User: What surface does this antibody Fv cover on the calponin-homology domain of Drosophila grimshawi protein hook?

Target: NGMYYSLLEWFKTLNLNAPHANAEELADGVALAQALNQFAPESFSDSWLSKIKSSAAGSNWRLRMSNLKKVVEGVYEYYSDVLNYTLQHDFVKPDVQAIAEKCDLTELERLLQLVLGCA

Starting Fv: VH: QVQLVQSGAEVKKPGASVKVSCKGSGYPLFFLQIHWVRQAPGQRLEWIGEIIALAGLTKYNQKFKGRVTLTVDISASTAYMELSSLRSEDTAVYYCARISYPTPDDIWGQGTLVTVSS VL: DVVMTQSPLSLPVTPGEPASISCRSSQSLLNSKGSNLLNWYLQKPGQSPQLLIYGGSNRFSGVPDRFSGSGSGTDFTLKISRVEAEDVGVYYCMQLRHSPVTFGQGTKVEIK

Predicted complex (target, then binder):
């Protein structure tokens, strides 16, 4: 996790409603989705954001994983449609189960790299 | 306030390489997409490529086919464009820029004149 | 490569008169969300390009309302309702839907 803490420090400066100060707070995908909504609201609309379950924190890791899948799906679509990158050829897909279940910092770093790349 | 400040003008001989720097000021610049564009005297703007350093992604205009390399030094907040095997037609002003959609930024470096002459 | 064709290439104007610049692309610039990835820039003498219009029709922050963009897909127009002396320079359309990113030839607007 060579860049994780640097990325987190930047992410913490965002004005988001959901907690976003550490890996446990990011692991439910809610803050990540809110950041995408701020970065690119035409691509990550309020309607898209409404599909993210804000009640996933601290309970069922499968609900956290469901949120993270939607985040990854949206990010891949954004890179394809807006940035003209086909990520499945150029980037190792983040393991959302490892994030949701174990707050895996290596996989969270991969996801944070992609999310911040949308800024 | 976010700014992109480029290195100074360069004069090179054909066959040499040039490495132009683009330093960002304002926190936090270098996990963003950076484009490179050039403009030869009296000519249209021409896209060289782009880099998203955090995702490890680069894309190059195939016109430059292996002559251009884009990198970012995240700790120094500096992007670089290196163009090798220079020819006289590479004489141009080179720009780094933050170009984004759908939430647009309009941040361009001041430009770096590279002159290639024998 | 997507070819961007601007017309006219030279546009001498009298201050206070309208101006209109056409940009045509060889391929549609619509993405899957229905957005046009087409920007208009002004490059004033000796300066870096500056954004006027993004997404075909959206005025960038701080750009005077005399500038407007219209069109979709392959045909786009930039209009200046009343040209002012500060509007002189070269106007470029730029597409970013397809790789490589490409620019039009430029339209030089000057006071006659």
């Amino acid at each position: 996790n060579g860049m994780y803490y640097s990325l987190l420090e930047w992410f913490k400066t965002l004005n988001l409603n959901a907690p976003h100060a550490n890996a446990e707070e990011l692991a439910d995908g809610v803050a990540l989705a809110q950041a995408l909504n701020q970065f690119a609201p035409e691509s990550f609309s309020d309607s898209w954001l409404s599909k993210i379950k804000s009640s996933a924190a601290g309970s069922n890791w499968r609900l956290r994983m469901s949120n993270l899948k939607k985040v990854v799906e949206g990010v891949y679509e954004y890179y394809s449609d807006v940035l003209n990158y086909t990520l499945q050829h150029d980037f190792v897909k983040p393991d959302v189960q490892a994030i949701a279940e174990k707050c895996d910092l290596t996989e969270l770093e991969r996801l944070l790299q992609l999310v911040l790349g949308c800024a | 306030q976010v700014q992109l400040v480029q290195s100074g003008a360069e004069v090179k001989k054909p066959g040499a390489s040039v490495k132009v720097s683009c330093k960002g000021s304002g926190y936090p610049l270098f996990f963003l997409q950076i484009h490179w564009v050039r403009q030869a005297p009296g000519q249209r703007l021409e896209w060289i490529g782009e880099i998203i350093a955090l995702a490890g992604l680069t894309k190059y205009n195939q016109k430059f086919k292996g002559r251009v390399t884009l990198t970012v030094d995240i700790s120094a907040s500096t992007a670089y464009m290196e163009l090798s095997s220079l020819r006289s037609e590479d004489t141009a002003v080179y720009y780094c820029a933050r170009i984004s959609y759908p939430t647009p930024d309009d941040i361009w470096g001041q430009g770096t004149l590279v002159t290639v002459s024998s | 490569d997507v070819v961007m064709t601007q017309s006219p290439l030279s546009l001498p104007v009298t201050p206070g008169e309208p101006a209109s610049i056409s940009c045509r692309s060889s391929q549609s610039l619509l993405n899957s969300k229905g957005s046009n990835l087409l920007n208009w820039y002004l490059q004033k003498p000796g300066q870096s390009p500056q954004l006027l219009i993004y997404g075909g029709s959206n005025r960038f922050s701080g750009v005077p309302d005399r500038f407007s963009g219209s069109g979709s897909g392959t045909d786009f127009t930039l209009k200046i309702s009343r040209v002012e002396a500060e509007d002189v320079g070269v106007y470029y359309c730029m597409q970013l839907r397809h790789s490589p990113v490409t620019f039009g030839q430029g339209t030089k607007v000057e006071i006659k």

Reply: It covers a largely helical patch with adjoining loops, mixing aromatic, aliphatic and acidic side chains. All structures and outcomes here are computed, not measured. HC and LC mark the binder's heavy and light chains, numbered sequentially rather than by an antibody scheme; residues without either label belong to the target. Each variant is built on and compared with the template, the best design so far.

User: Will HC Ile52 to Leu let the binder engage the target more strongly?

Reply: No, it is predicted to engage about as strongly, so the template stands. In CDR-H2, isoleucine rests against Tyr79, Tyr85 and Gly117. The leucine cannot be placed reliably, so contacts offer no explanation.

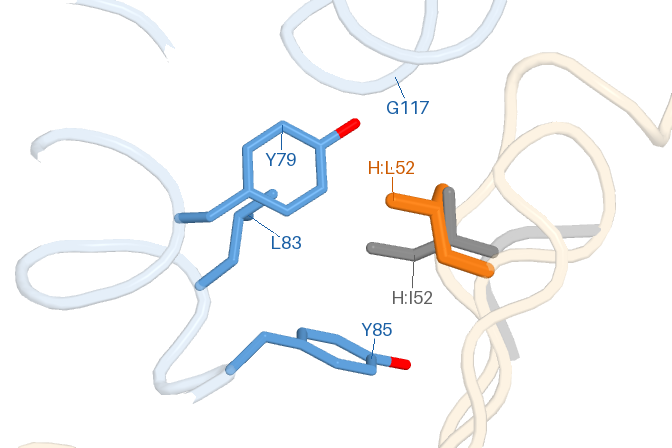
HC Ile52 to Leu, with the old side chain gray, the new one orange, and target Tyr79, Leu83, Tyr85 and Gly117 blue. Dashes in these pictures mark polar contacts in a single prediction; some don't hold up in repeat predictions, and the text doesn't count them.

User: Where does LC Ser32 to Asn stand against the template?

Reply: Level in predicted binding, so serine stays. This CDR-L1 serine hydrogen-bonds to Asp81, which asparagine only grazes, suggesting that the bond contributes little.

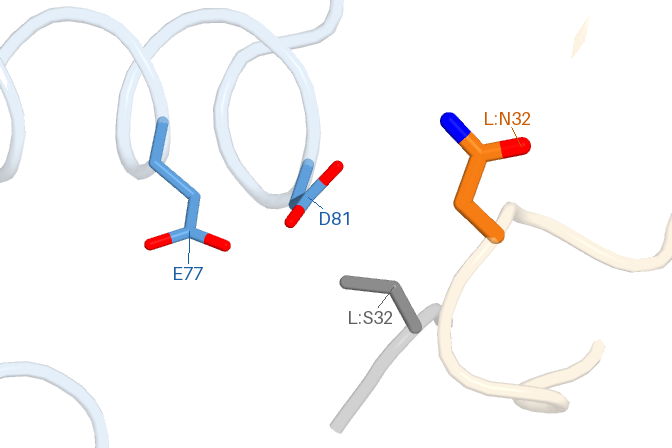
LC Ser32 to Asn, with target Glu77 and Asp81.

User: Does HC Tyr101 to Arg improve binding?

Reply: Yes, predicted binding goes up, and this becomes the template. The CDR-H3 residue trades a hydrogen bond to Glu42 for packing against Val82 and Leu83. Arginine's long, flexible stem may suit those nonpolar side chains.

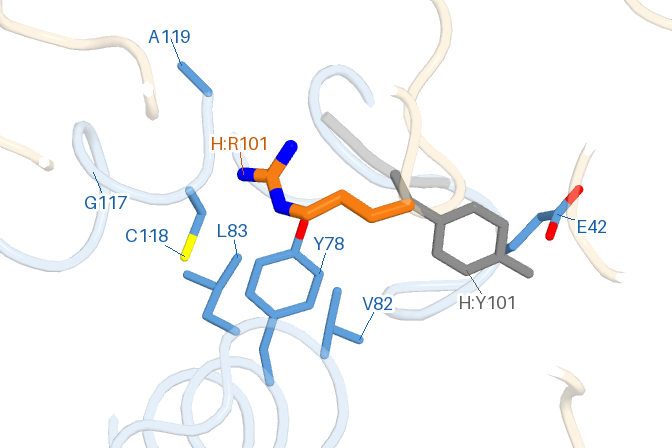
HC Tyr101 to Arg, with target Glu42, Val82 and Leu83.

User: Could HC Ala55 to Leu give a tighter hold?

Reply: Yes, the modelled hold is tighter, and leucine is carried forward. Alanine in CDR-H2 scarcely reaches Tyr79, Phe91 and Leu114, whereas leucine nestles against them and Gln113. Filling this mostly hydrophobic pocket apparently outweighs the contact HC Leu54 loses with Leu116.

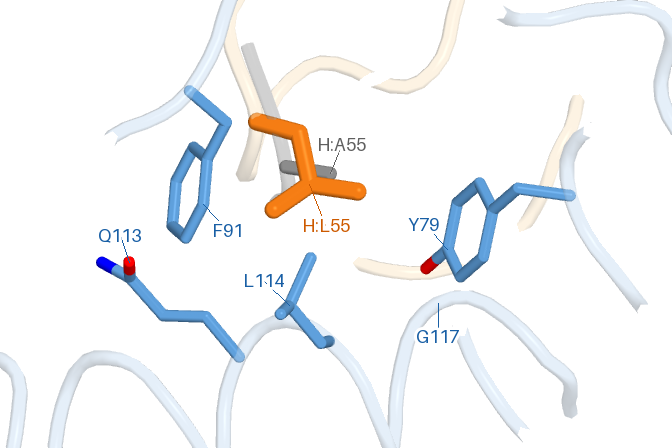
HC Ala55 to Leu, with target Tyr79, Phe91, Gln113 and Leu114.

User: Will HC Thr58 to Arg strengthen engagement?

Reply: No, computed engagement is about as strong, so threonine remains. Either residue merely brushes Tyr85 from CDR-H2. Elsewhere, HC Arg101 gains a hydrogen bond to the Ala119 backbone, while HC Leu57 loses contact with Asp90.

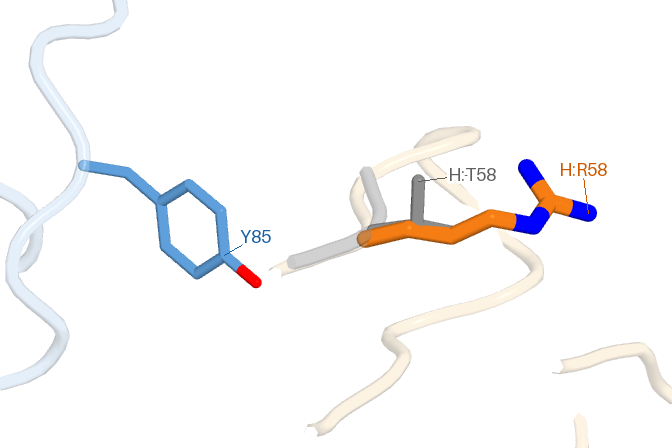
HC Thr58 to Arg, with target Tyr85.

User: Where does HC Gln33 to His rank?

Reply: Level with the template in predicted binding, so it is not adopted. Glutamine in CDR-H1 skims Leu83 and Tyr85, histidine only Leu83. HC Arg101 gains hydrogen bonds to the Cys118 and Ala119 backbones, perhaps offset by HC Leu32 leaving Ala119.

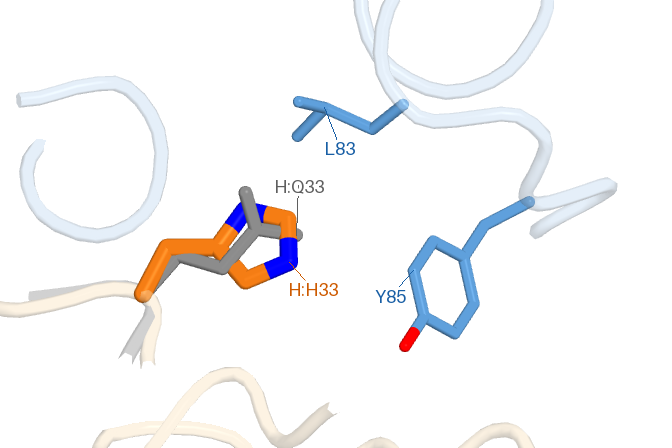
HC Gln33 to His, with target Leu83 and Tyr85.

User: Does reverting HC Arg101 to Tyr make it bind better?

Reply: No, it is predicted to bind worse, so arginine stays. In this template, arginine both lies against Val82 and Leu83 and hydrogen-bonds to their backbones. Tyrosine only grazes Glu42, Tyr78 and Val82, which likely explains the drop.

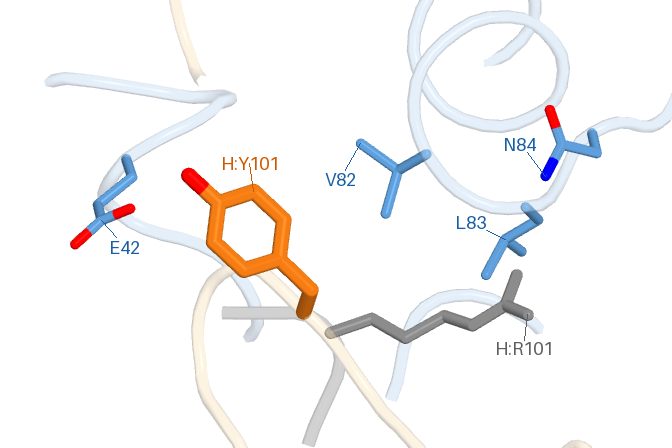
HC Arg101 to Tyr, with target Glu42, Val82 and Leu83.

User: Could HC Leu54 to Tyr tighten the hold?

Reply: No, the modelled hold is looser, and leucine is retained. Leucine in CDR-H2 contacts Leu7 and Gln113. Tyrosine keeps Gln113, adds Leu116 and Gly117, and hydrogen-bonds to the Gly117 backbone, but loses Leu7. HC Leu32 also leaves Ala119 and LC Lys33 leaves Glu77, so the larger ring may disturb the wider fit.

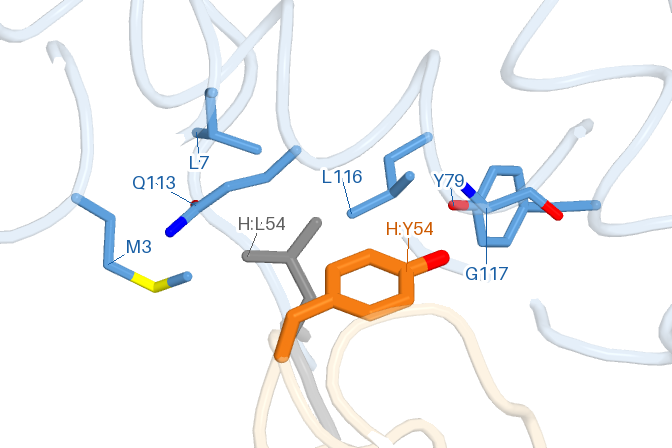
HC Leu54 to Tyr, with target Leu7, Gln113, Leu116 and Gly117.

User: Will HC Gln33 to His, HC Pro102 to Leu and HC Pro104 to Ser together engage the target more strongly?

Reply: Yes, stronger engagement is predicted, and all three enter the template. Their own contacts hardly explain it. Histidine skims Leu83 and Ala119 instead of Leu83 and Tyr85. In CDR-H3, leucine brushes Glu42 and Val82 where proline pressed against Glu42, and serine drops a faint contact with Phe39.

Elsewhere, HC Leu29 replaces HC Tyr27 against Trp10, HC Glu50 meets Tyr85, and the HC Leu54 backbone hydrogen-bonds to Gln113, though CDR-H1 loses contacts with Leu116 and Ala119. Removing rigid prolines may let the binder resettle, but no single substitution can be credited.

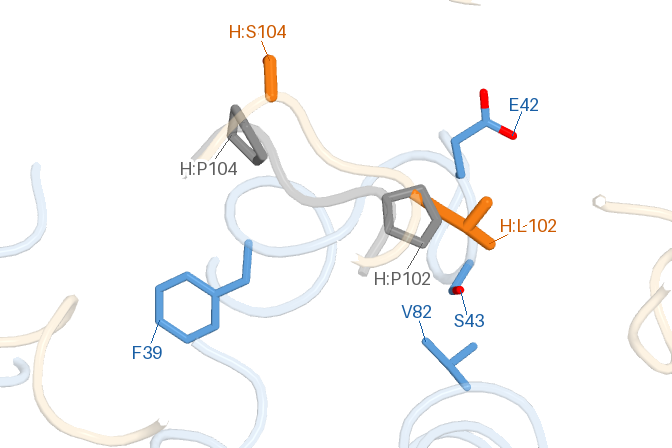
HC Pro102 to Leu and HC Pro104 to Ser, with target Phe39, Glu42 and Val82.

User: Where does HC Ile52 to Leu stand on this template?

Reply: Level in computed binding, so isoleucine stays. Both contact Tyr85, with leucine exchanging Gly117 for Tyr79, apparently an even trade between similar hydrophobic side chains.

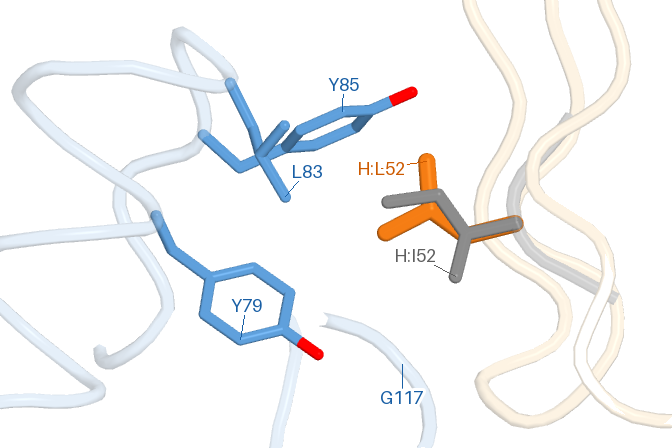
HC Ile52 to Leu, with target Tyr79, Tyr85 and Gly117.

User: Does HC Ser100 to Arg improve binding?

Reply: No, predicted binding stays about the same, and serine remains. It has no stable target contact, whereas arginine reaches from CDR-H3 to Phe39 and Ala119 and hydrogen-bonds to the Phe39 and Cys118 backbones. Contacts lost elsewhere with Trp10, Tyr85 and Ala40 may cancel the gains.

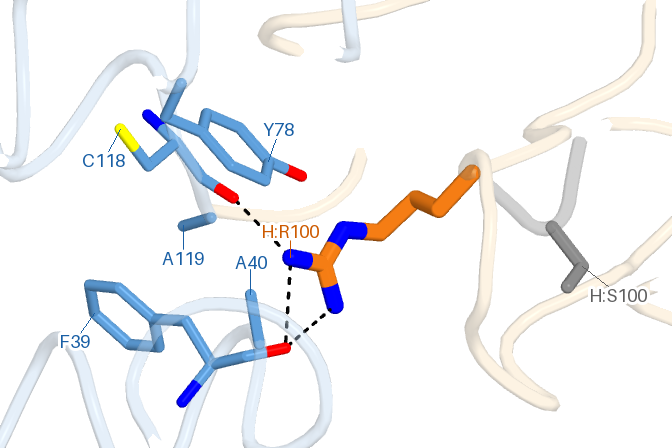
HC Ser100 to Arg, with target Phe39, Cys118 and Ala119.

User: Could HC Leu29 to Ala give a tighter hold?

Reply: No, the modelled hold stays similar, and the template is unchanged. Leucine in CDR-H1 leans on Trp10 and Phe39. Alanine holds neither, and framework HC Ile74 also leaves Trp10, so these contacts seem dispensable.

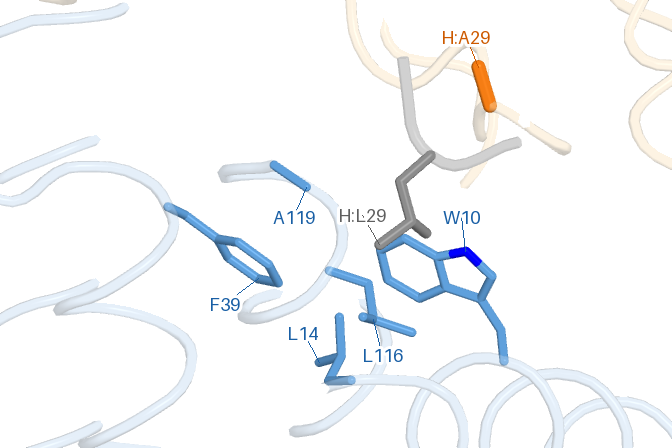
HC Leu29 to Ala, with target Trp10 and Phe39.

User: Will HC Ile52 to Leu, HC Leu55 to Asn and LC Ser32 to Lys strengthen engagement?

Reply: No, weaker engagement is predicted, so none is kept. HC Leu52 again swaps Gly117 for Tyr79. LC Lys32 lies against Asp81 and replaces serine's hydrogen bond with one from its backbone. HC Asn55 keeps Phe91 but loses Tyr79, Gln113 and Leu114. A polar amide in that hydrophobic pocket is a plausible cause, though it is not tested alone.

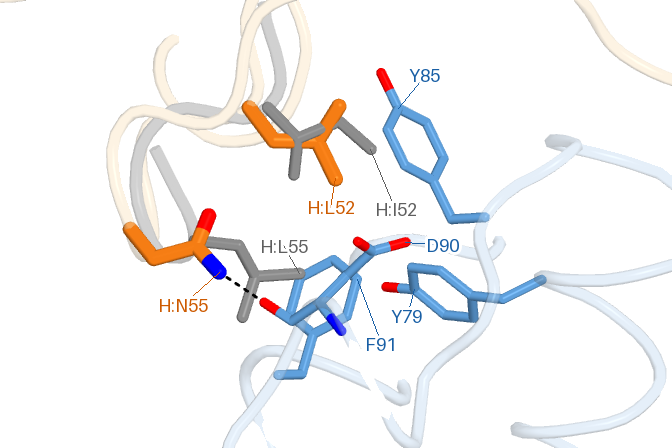
HC Leu55 to Asn and HC Ile52 to Leu, with the old binder overlaid on the new pose beside target Tyr79, Tyr85 and Phe91.

User: Where does combining HC Ser100 to Arg, LC Ser35 to Asn and LC Ser99 to Thr leave the binder?

Reply: Level in predicted binding, so the template stands. None of the serines has a lasting target contact. Arginine again bonds to the Phe39 and Cys118 backbones and meets Ala119, asparagine in CDR-L1 grazes Glu42, and threonine in CDR-L3 skims Asn84. Contacts lost with Trp10 and Ala40 may again offset the additions.

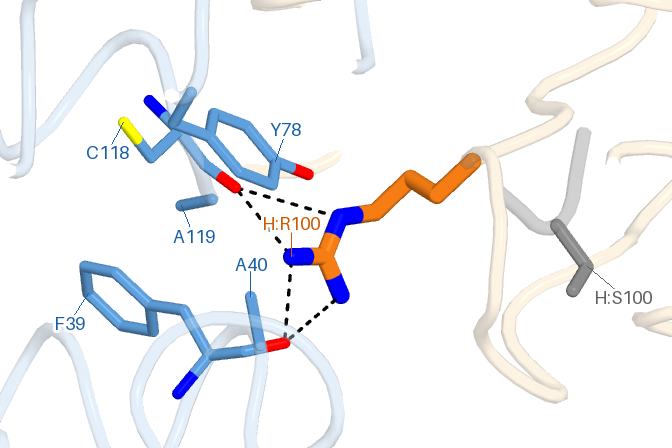
HC Ser100 to Arg, with target Phe39, Ala40, Cys118 and Ala119.

User: Does HC Glu50 to Ile make it bind better?

Reply: No, computed binding is worse, so glutamate stays. It lies against Tyr85 from CDR-H2, while isoleucine finds no steady partner. The LC Leu96 backbone also loses its hydrogen bond to Asn84. New HC His33 contacts with Leu83, Gly117 and Ala119 apparently fail to compensate.

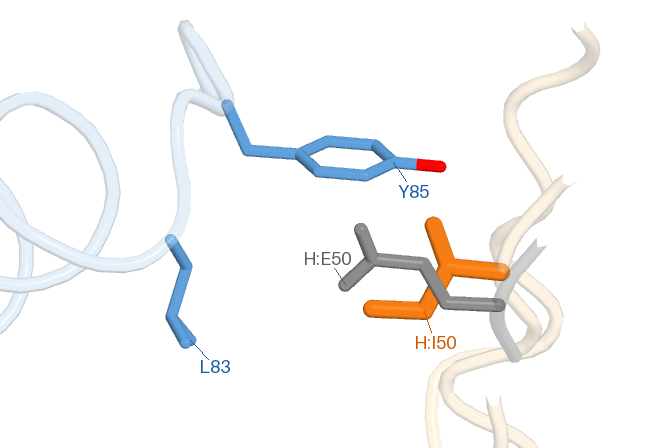
HC Glu50 to Ile, with target Leu83 and Tyr85.

User: Which design is best overall?

Reply: The one carrying HC Gln33 to His, HC Ala55 to Leu, HC Tyr101 to Arg, HC Pro102 to Leu and HC Pro104 to Ser. It is predicted to bind far better than the start, with moderate confidence in the modelled interface.

Final Fv: VH: QVQLVQSGAEVKKPGASVKVSCKGSGYPLFFLHIHWVRQAPGQRLEWIGEIIALLGLTKYNQKFKGRVTLTVDISASTAYMELSSLRSEDTAVYYCARISRLTSDDIWGQGTLVTVSS VL: DVVMTQSPLSLPVTPGEPASISCRSSQSLLNSKGSNLLNWYLQKPGQSPQLLIYGGSNRFSGVPDRFSGSGSGTDFTLKISRVEAEDVGVYYCMQLRHSPVTFGQGTKVEIK

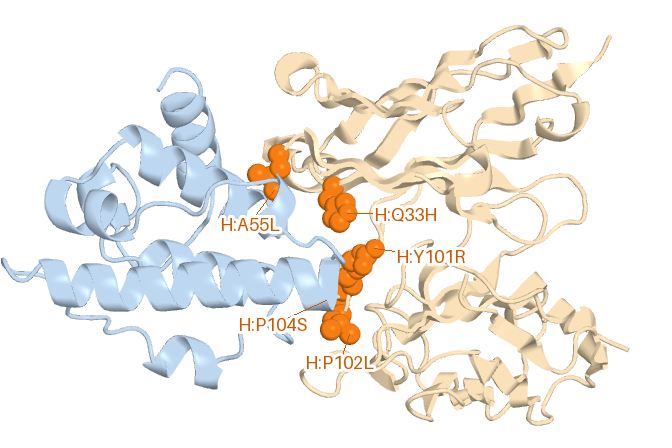
The final complex, with the target pale blue, the binder pale orange and side chains that differ from the start as orange spheres.

User: What does this target want from a binder?

Reply: The predictions favor a hydrophobic side chain like HC Leu55 in the Tyr79, Phe91 and Leu114 pocket, and a long hydrogen-bond donor like HC Arg101 along Val82 and Leu83. They favor keeping aliphatic HC Leu54 near Leu7 and HC Glu50 against Tyr85, where HC position 52 accepts isoleucine or leucine. HC His33, HC Leu102 and HC Ser104 are supported only as a set.

They disfavor tyrosine at HC positions 54 and 101, isoleucine at HC position 50 and, less certainly, asparagine at HC position 55. Extra hydrogen bonds bring no expected gain in several variants that lose packing elsewhere, so each substitution is best judged across the whole interface.